# Mutating a nanobody against integration host factor subunit beta

The surface this nanobody covers on its target, integration host factor subunit beta from Myxococcia, is mostly the face of a helix, with a neighbouring strand alongside. It mixes small and hydrophobic side chains with polar and charged ones. All structures and binding effects here are predictions from modelled interfaces, not measurements.

Target sequence: MKKADLVDSVARQHNFARPQVETIVDATLEAVAAAMEQGERIDFRGFGAFLVKEAKARTARNPRTGEAITIDAKRVPTFRPGKELKDRINKPQSE

Starting nanobody: QVQLVESGGGLVQPGGSLRLSCAASGFTVPPPIMAWFRQAPGKEREGVSWLLISRNKGTYVDSVKDRFTISRHNANNTVYLQMNMLKPEDTAIYYCAAYTFPVIGGSLIMTVYWGQGTQVTVSS

Predicted complex (target, then binder):
Amino acid sequence: MKKADLVDSVARQHNFARPQVETIVDATLEAVAAAMEQGERIDFRGFGAFLVKEAKARTARNPRTGEAITIDAKRVPTFRPGKELKDRINKPQSE
Amino acid sequence: QVQLVESGGGLVQPGGSLRLSCAASGFTVPPPIMAWFRQAPGKEREGVSWLLISRNKGTYVDSVKDRFTISRHNANNTVYLQMNMLKPEDTAIYYCAAYTFPVIGGSLIMTVYWGQGTQVTVSS
Repeated sequence: MKKADLVDSVARQHNFARPQVETIVDATLEAVAAAMEQGERIDFRGFGAFLVKEAKARTARNPRTGEAITIDAKRVPTFRPGKELKDRINKPQSE
Repeated sequence: QVQLVESGGGLVQPGGSLRLSCAASGFTVPPPIMAWFRQAPGKEREGVSWLLISRNKGTYVDSVKDRFTISRHNANNTVYLQMNMLKPEDTAIYYCAAYTFPVIGGSLIMTVYWGQGTQVTVSS
């Protein structure tokens, strides 16, 4: 499923103009990215949170060669699913 | 104080053209989306066009596609709607709208601001 398919579905399901939905979806994703760049946490109630974590630089060994390697520090974009979303995904299926 | 001020409306004959302007002021962060809506007598307000500012990308409802163009002037934060090949059914009050996405208490919220409207009348 691509973004365009999601936009089509939302517009049809709610009887919104497709160009409005497309523009809002694009702007929302840009707003989330911009907030994460600034290190802000964004919560979507009933869904989850987007945040940035820090992974410190460290030294490890290549498991194949045994050579020492450096793993650089980095900022890691992260999604933390909320309870409601986890429950929905793990809901028993019956047929 | 957030203000959206529309101008450029008026009376025009069918087939004619008008250019609407929307001057936006009072925003601490530029709105990500500027838009035009319209409301004809006895009808609900309907969306016409949306501009995603970051990409200078305009979108349009089918009824105005290829006749209307949304654009902006970077220097003065003014958004335009160029309306060509106007028809009587385009007669409406045209409203400028600005969509903002503030983060309040850690939540991303969409807030929409509206102008007062400008009348466009297409009549022979």

Numbering runs sequentially along each chain rather than by an antibody scheme. Each round mutates the incumbent, the best nanobody so far, and is compared with it.

## Round 1

W50Q, S54M and R55L alter CDR2, and G106K alters CDR3. W50 lies against target A17, P19, Q20 and T23. S54 hydrogen-bonds to target E30, R55 forms a salt bridge with it, and G106 grazes target D43.

Predicted affinity falls sharply, and no reliable pose emerges. Losing a broad aromatic surface and both partners of E30 is a plausible cause.

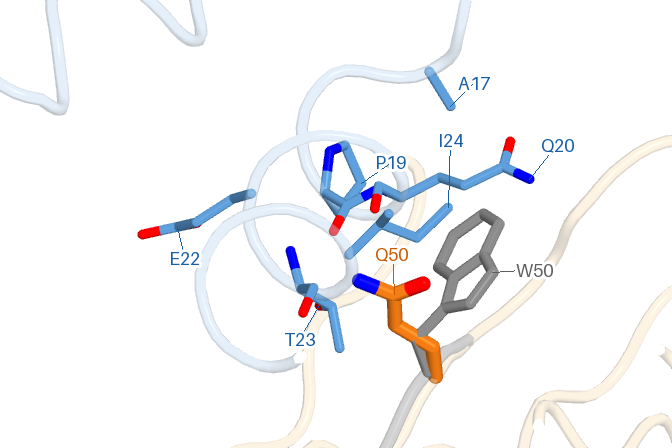
W50Q overlaid on the earlier pose near target A17, P19, Q20 and T23, with the old side chain gray, the new one orange and target residues blue. These views use one predicted model apiece and draw its polar contacts as dashes; the description keeps to bonds found in a majority of the models.

## Round 2

K57R changes a CDR2 lysine that forms salt bridges with target E22 and D26.

The variant is more likely to bind, by the model, and becomes the incumbent. R57 keeps the D26 bridge, and F101 gains target A31. Arginine's broad charged group may suit this acidic patch, although the contacts are mixed: the E22 bridge and T59's hydrogen bond to the target P19 backbone disappear, and R55 and R57 approach the target's positive K3.

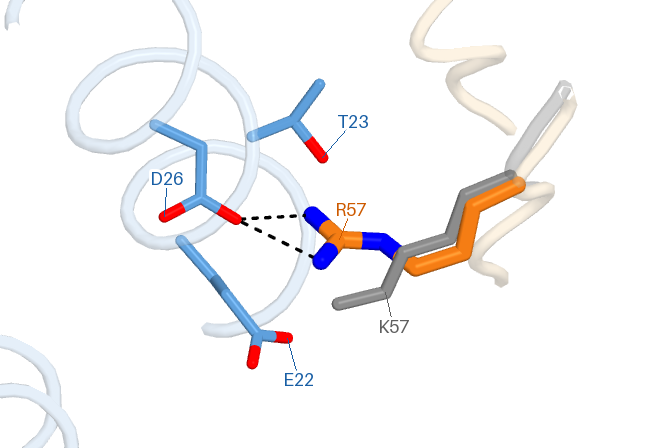
K57R beside target E22, T23 and D26.

## Round 3

I33V, R57K, T100A and I109V come together. I33 in CDR1 covers target T23, I24 and A27, R57 pairs with target D26, and neither T100 nor I109 has a lasting contact.

The set is predicted to diminish binding and is dropped. V33 reaches only T23, while K57 recovers its original bridges. Undoing round 2 may account for some of the loss.

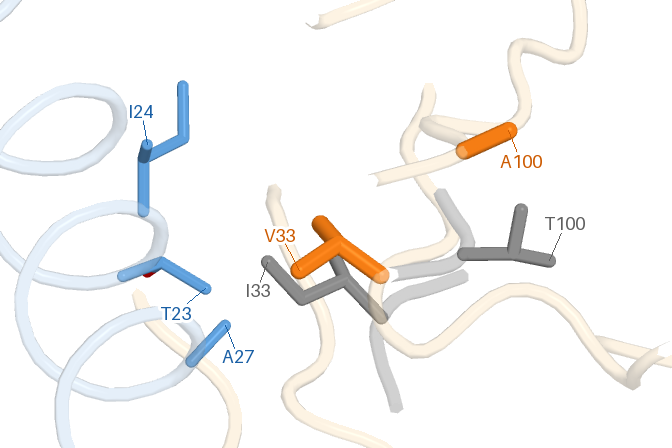
I33V and T100A, with target T23, I24 and A27.

## Round 4

I33K puts a charge against target T23, I24 and A27. R55I replaces an arginine now bridging target D26 and E30.

This pair is far less likely to bind, by the model, and cannot be placed with confidence. Burying a lysine and removing salt bridges could each be costly.

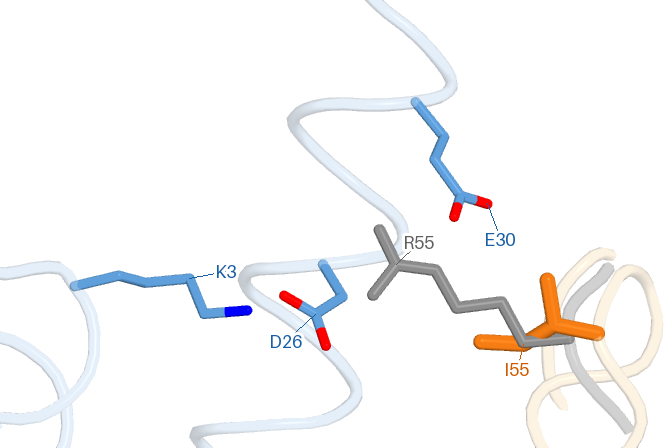
R55I overlaid on the earlier pose near target K3, D26 and E30.

## Round 5

The mutations are L52W, S54N, G106A and L108R. On the target, L52 touches T23 and A27, S54 hydrogen-bonds to E30, G106 makes a backbone hydrogen bond with D43, and L108 rests on A31 and F44.

Predicted affinity drops steeply, leaving no trustworthy pose. Tryptophan may crowd the helix, and arginine seems ill suited to leucine's hydrophobic site.

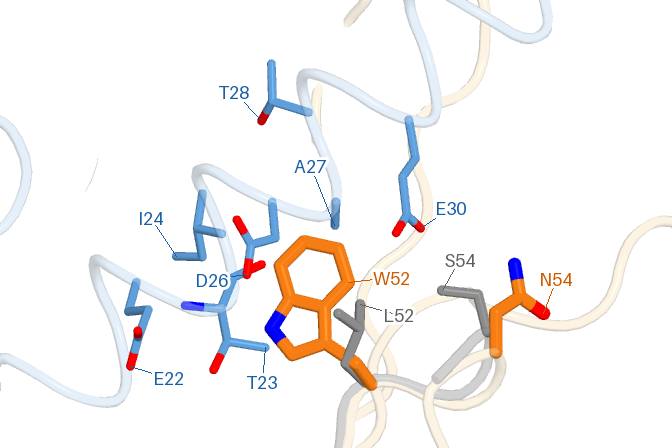
L52W and S54N overlaid on the earlier pose near target T23, D26, A27 and E30.

## Round 6

Y99R replaces a CDR3 tyrosine that hydrogen-bonds to target Q20 and leans on I24.

It is predicted to diminish binding greatly, so Y99 stays. R99 still reaches I24 but loses the hydrogen bond, while F101 leaves target T28 and M110 leaves I24. The ring probably supports neighbouring CDR3 packing in a way that a flexible, charged chain cannot.

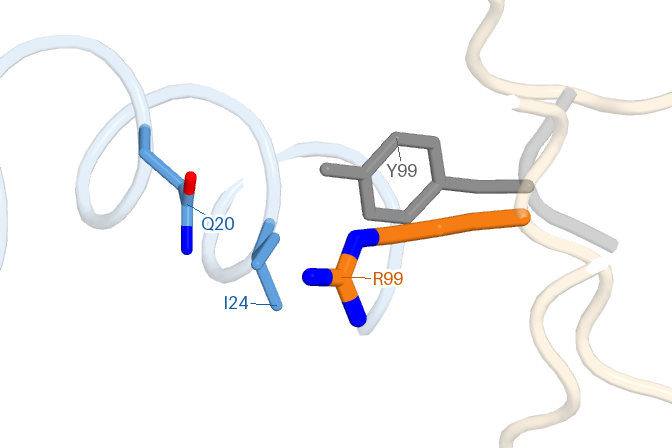
Y99R beside target Q20 and I24.

## Round 7

I33V is paired with T59L. I33 spans target T23, I24 and A27, while T59 in CDR2 touches target P19 and hydrogen-bonds to T23.

Predicted affinity rises, and both mutations enter the incumbent. V33 touches only T23, L59 lies against P19 and E22, and Y99 loses its bond to target Q20. Leucine plausibly suits the proline ring and glutamate's carbon stem, though neither mutation is tested alone.

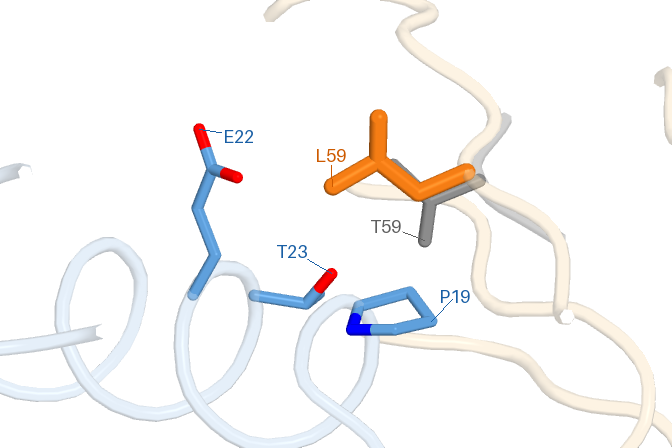
T59L beside target P19, E22 and T23.

## Round 8

S54A removes the hydroxyl bonded to target E30. R55K replaces the arginine that bridges target D26 and E30.

By the model, the variant is much less likely to bind. A54 only brushes E30, and K55 makes no persistent contact. Positive charge alone appears insufficient here, perhaps because lysine lacks arginine's reach and hydrogen-bonding geometry, but the missing hydroxyl may contribute too.

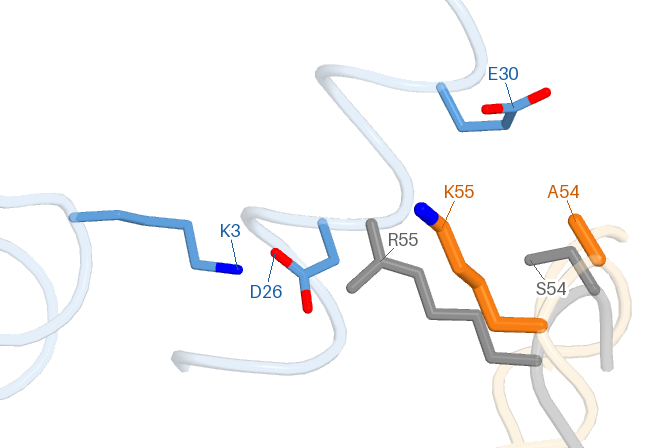
R55K and S54A near target K3, D26 and E30.

## Round 9

F101K and L108Y alter CDR3, where F101 covers target A27, T28 and A31, and L108 also touches A31.

A large fall in predicted affinity follows, with no dependable pose. The alanine-rich surface offers lysine no countercharge, and tyrosine may be too bulky for its site.

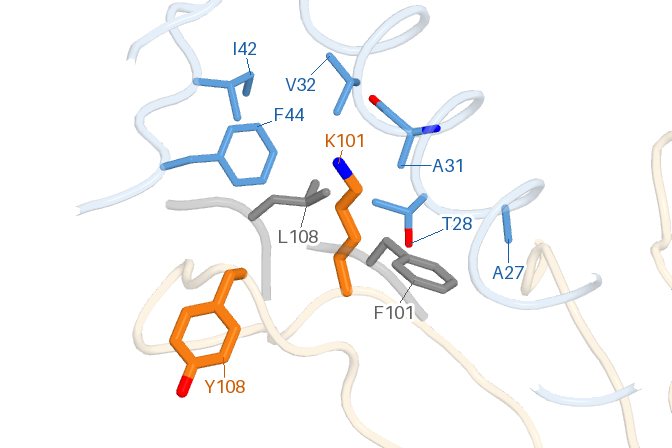
L108Y and F101K overlaid on the earlier pose near target A27, T28, A31 and F44.

## Round 10

R55Y replaces the arginine that pairs with target D26 and E30 and sits near K3.

The mutation is predicted to diminish binding. Y55 only skims the acids, suggesting that the salt bridges outweigh any repulsion from K3.

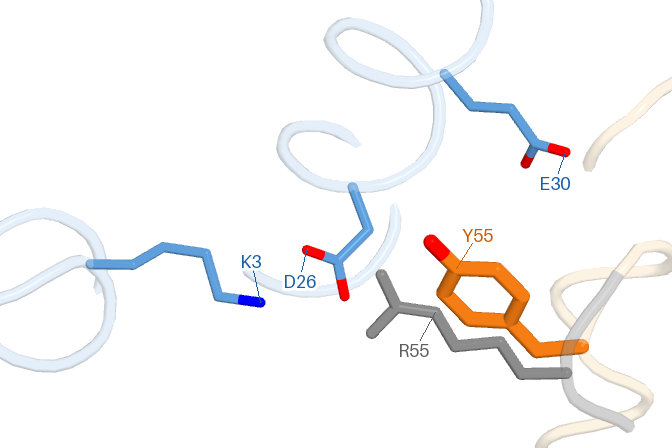
R55Y near target K3, D26 and E30.

## Round 11

This round combines L59V, F101L, G106S and L108I. On the target, L59 touches P19 and E22, F101 covers A27, T28 and A31, G106 bonds to the D43 backbone, and L108 meets A31.

Predicted affinity falls. V59 retains only P19 and L101 only A27. S106 keeps the D43 bond and adds one to the target R41 backbone, I108 adds target I42, and Y99 regains its Q20 bond. These gains apparently fail to offset reduced coverage of the helix.

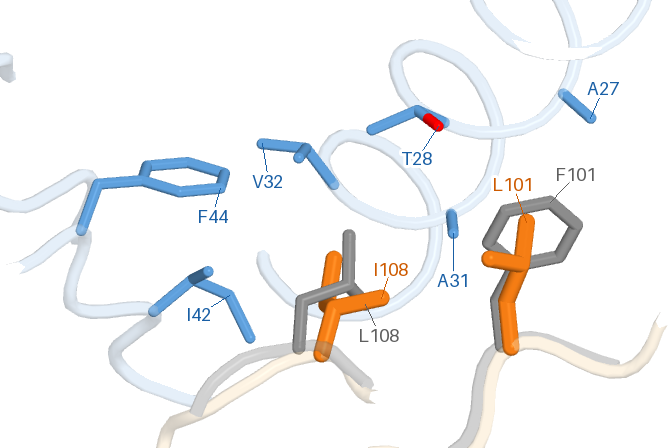
L108I and F101L near target A27, T28, A31, I42 and F44.

## Round 12

P32V and V33I change CDR1. P32 has no stable target contact, and V33 touches target T23.

The pair is far less likely to bind, by the model. I33 regains target I24 and A27, and V32 grazes A27, so the contacts do not explain the loss. A change in loop shape is possible.

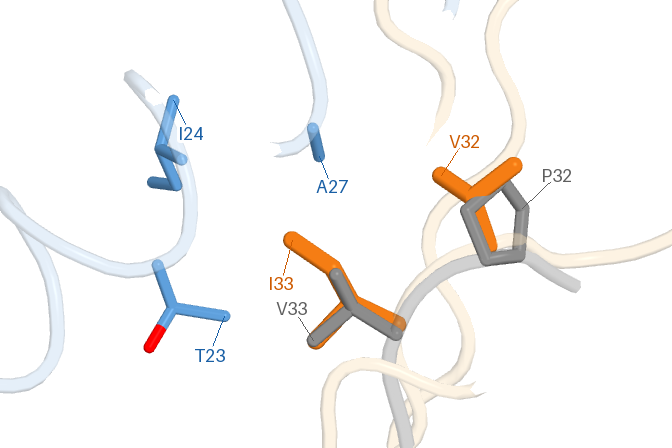
V33I and P32V beside target T23, I24 and A27.

## Round 13

R57H, L59F, F101H and G106K are applied together. On the target, R57 now bridges both E22 and D26, L59 touches P19 and E22, F101 covers A27, T28 and A31, and G106 bonds to the D43 backbone.

They are predicted to diminish binding severely, and the pose is uncertain. Mostly neutral histidine is probably a poor substitute for either arginine's charge or phenylalanine's hydrophobic ring.

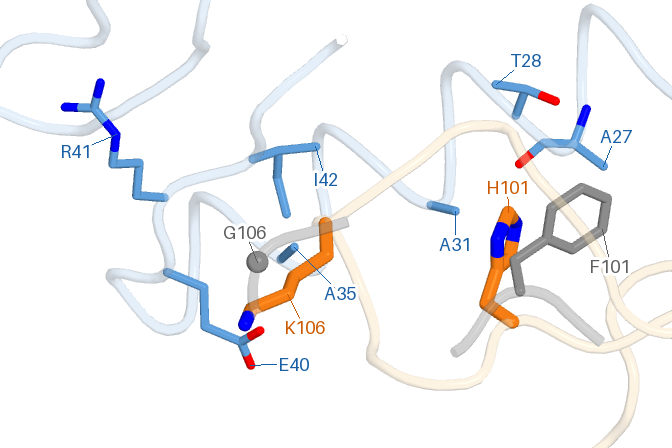
F101H and G106K overlaid on the earlier pose near target A27, T28, A31, R41 and I42.

## Round 14

L59G removes the side chain lying on target P19 and E22.

Predicted affinity declines. G59 hardly reaches P19, and V103 loses target I42, although W50 picks up target A17. Leucine's packing seems to be useful in its own right.

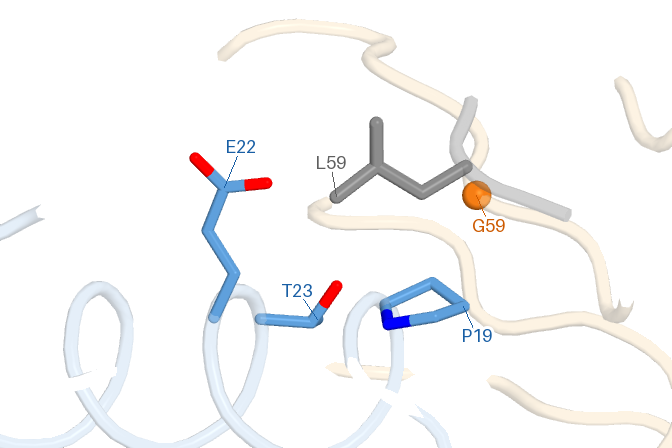
L59G near target P19, E22 and T23.

## Round 15

L52T places a smaller, polar residue where leucine meets target D26 and A27.

The model finds this variant much less likely to bind. T52 only grazes target T23. S54 and R55 lose their bonds to target E30, and R57 loses its bridge to D26. L52 probably seats CDR2 so that its polar neighbours can reach the acids.

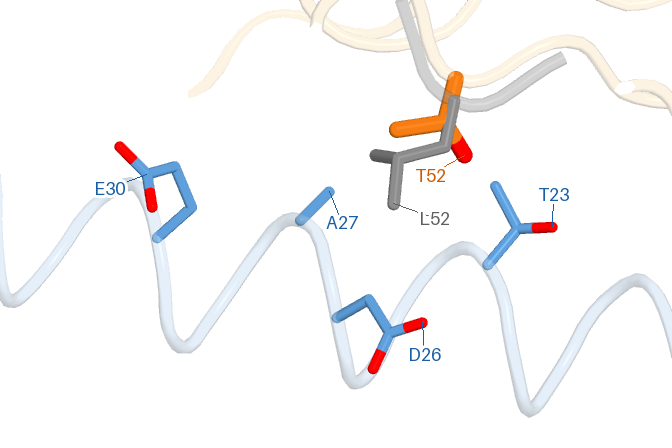
L52T near target T23, D26, A27 and E30.

## Round 16

W50Y changes the ring on target P19, Q20 and T23, and R57H replaces the partner of target E22 and D26.

Together they are predicted to diminish binding. Y50 preserves the same contacts, whereas H57 holds none, making the lost salt bridges the likelier cause.

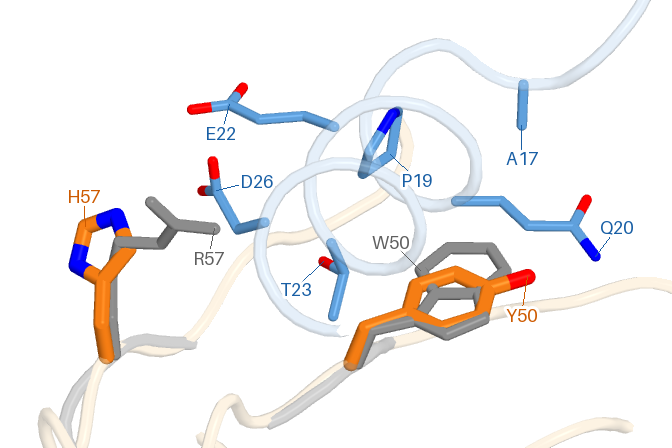
W50Y and R57H near target P19, Q20, E22, T23 and D26.

## Round 17

The mutations are P32K, F101W, P102T and M110R. Neither proline has a lasting target contact. F101 covers target A27, T28 and A31, and M110 touches target I24.

The combination is predicted to boost binding, and all four are carried forward. W101 keeps phenylalanine's contacts, adds I24 and hydrogen-bonds to T28. K32 reaches A31, T102 has no steady contact, R110 just brushes I24, and V103 shifts from target I42 to E40. Tryptophan's larger ring and NH group offer a plausible explanation, but its share is not isolated.

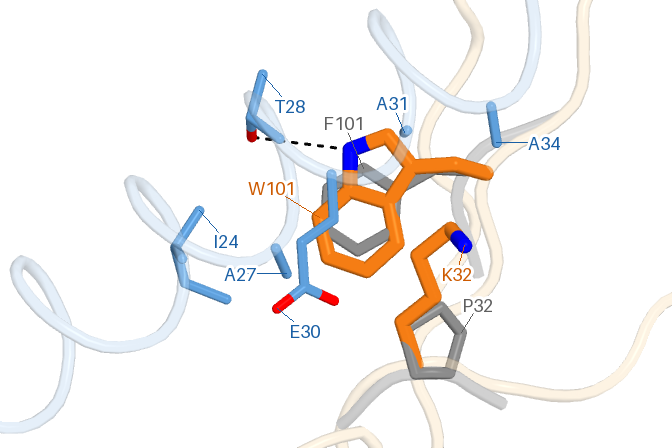
F101W and P32K near target I24, A27, T28 and A31.

## Round 18

L52V, R55L, Y99W and R110N are combined. L52 rests on target A27, R55 bridges target E30, Y99 leans on target I24, and R110 grazes it.

Predicted affinity plunges, and no convincing pose is found. Shortening L52 and removing R55's charge echo earlier losses, though any of the four could contribute.

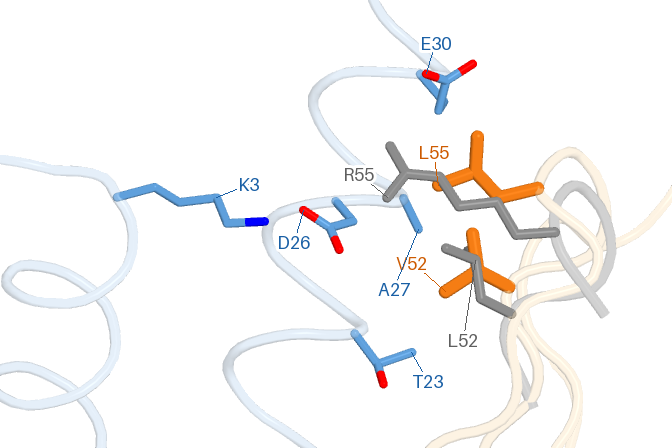
L52V and R55L near target K3, D26, A27 and E30.

## Round 19

Y99R is tried on the current incumbent, where tyrosine touches target I24 without bonding to Q20.

The variant is far less likely to bind, by the model, and lacks a reliable pose. With no Q20 bond to lose, this points to the ring's packing or an unwelcome charge as the cause.

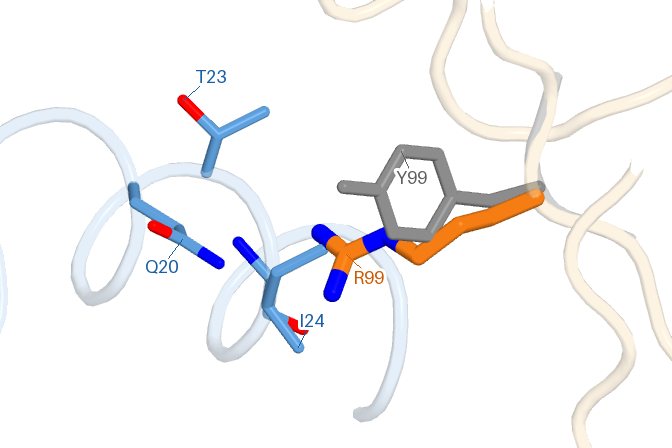
Y99R overlaid on the earlier pose near target Q20, T23 and I24.

## The final design and what the target wants

The best design is the round 17 incumbent, carrying P32K, I33V, K57R, T59L, F101W, P102T and M110R. Its predicted affinity is far above that of the starting nanobody, and its interface is modelled with confidence.

Final nanobody: QVQLVESGGGLVQPGGSLRLSCAASGFTVPPKVMAWFRQAPGKEREGVSWLLISRNRGLYVDSVKDRFTISRHNANNTVYLQMNMLKPEDTAIYYCAAYTWTVIGGSLIRTVYWGQGTQVTVSS

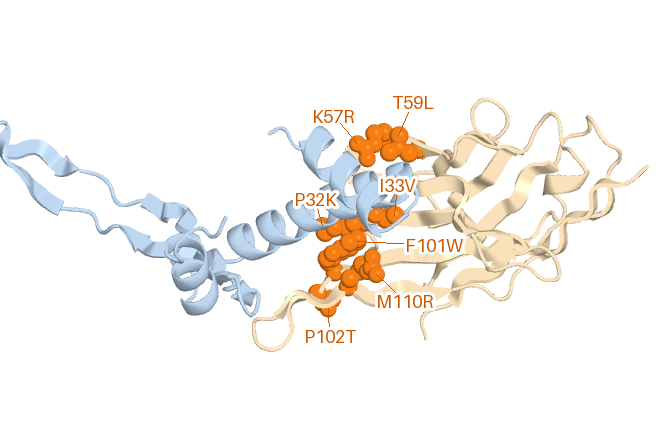
The final complex, with the target pale blue, the nanobody pale orange and side chains that differ from the start as orange spheres.

The predictions favor hydrophobic coverage of the target helix. Binder W50 and L59 cover the end around target P19, L52 sits on A27, Y99 meets I24, and a large aromatic at 101 spans I24 to A31. Single mutations support L52, L59 and Y99, while the case for W101 and V33 rests on combinations. Toward the strand, the best design keeps L108 on target A31 and F44, and G106 bonded to the D43 backbone.

Along the acidic edge of target E22, D26 and E30, the predictions favor arginines at binder positions 55 and 57, even with target K3 nearby, and the best design retains S54's hydroxyl on E30. They argue against replacing either arginine, shrinking L52 or L59, or putting charge into the packing sites at 33, 99, 101 and 108, although of these four only 99 is tested alone.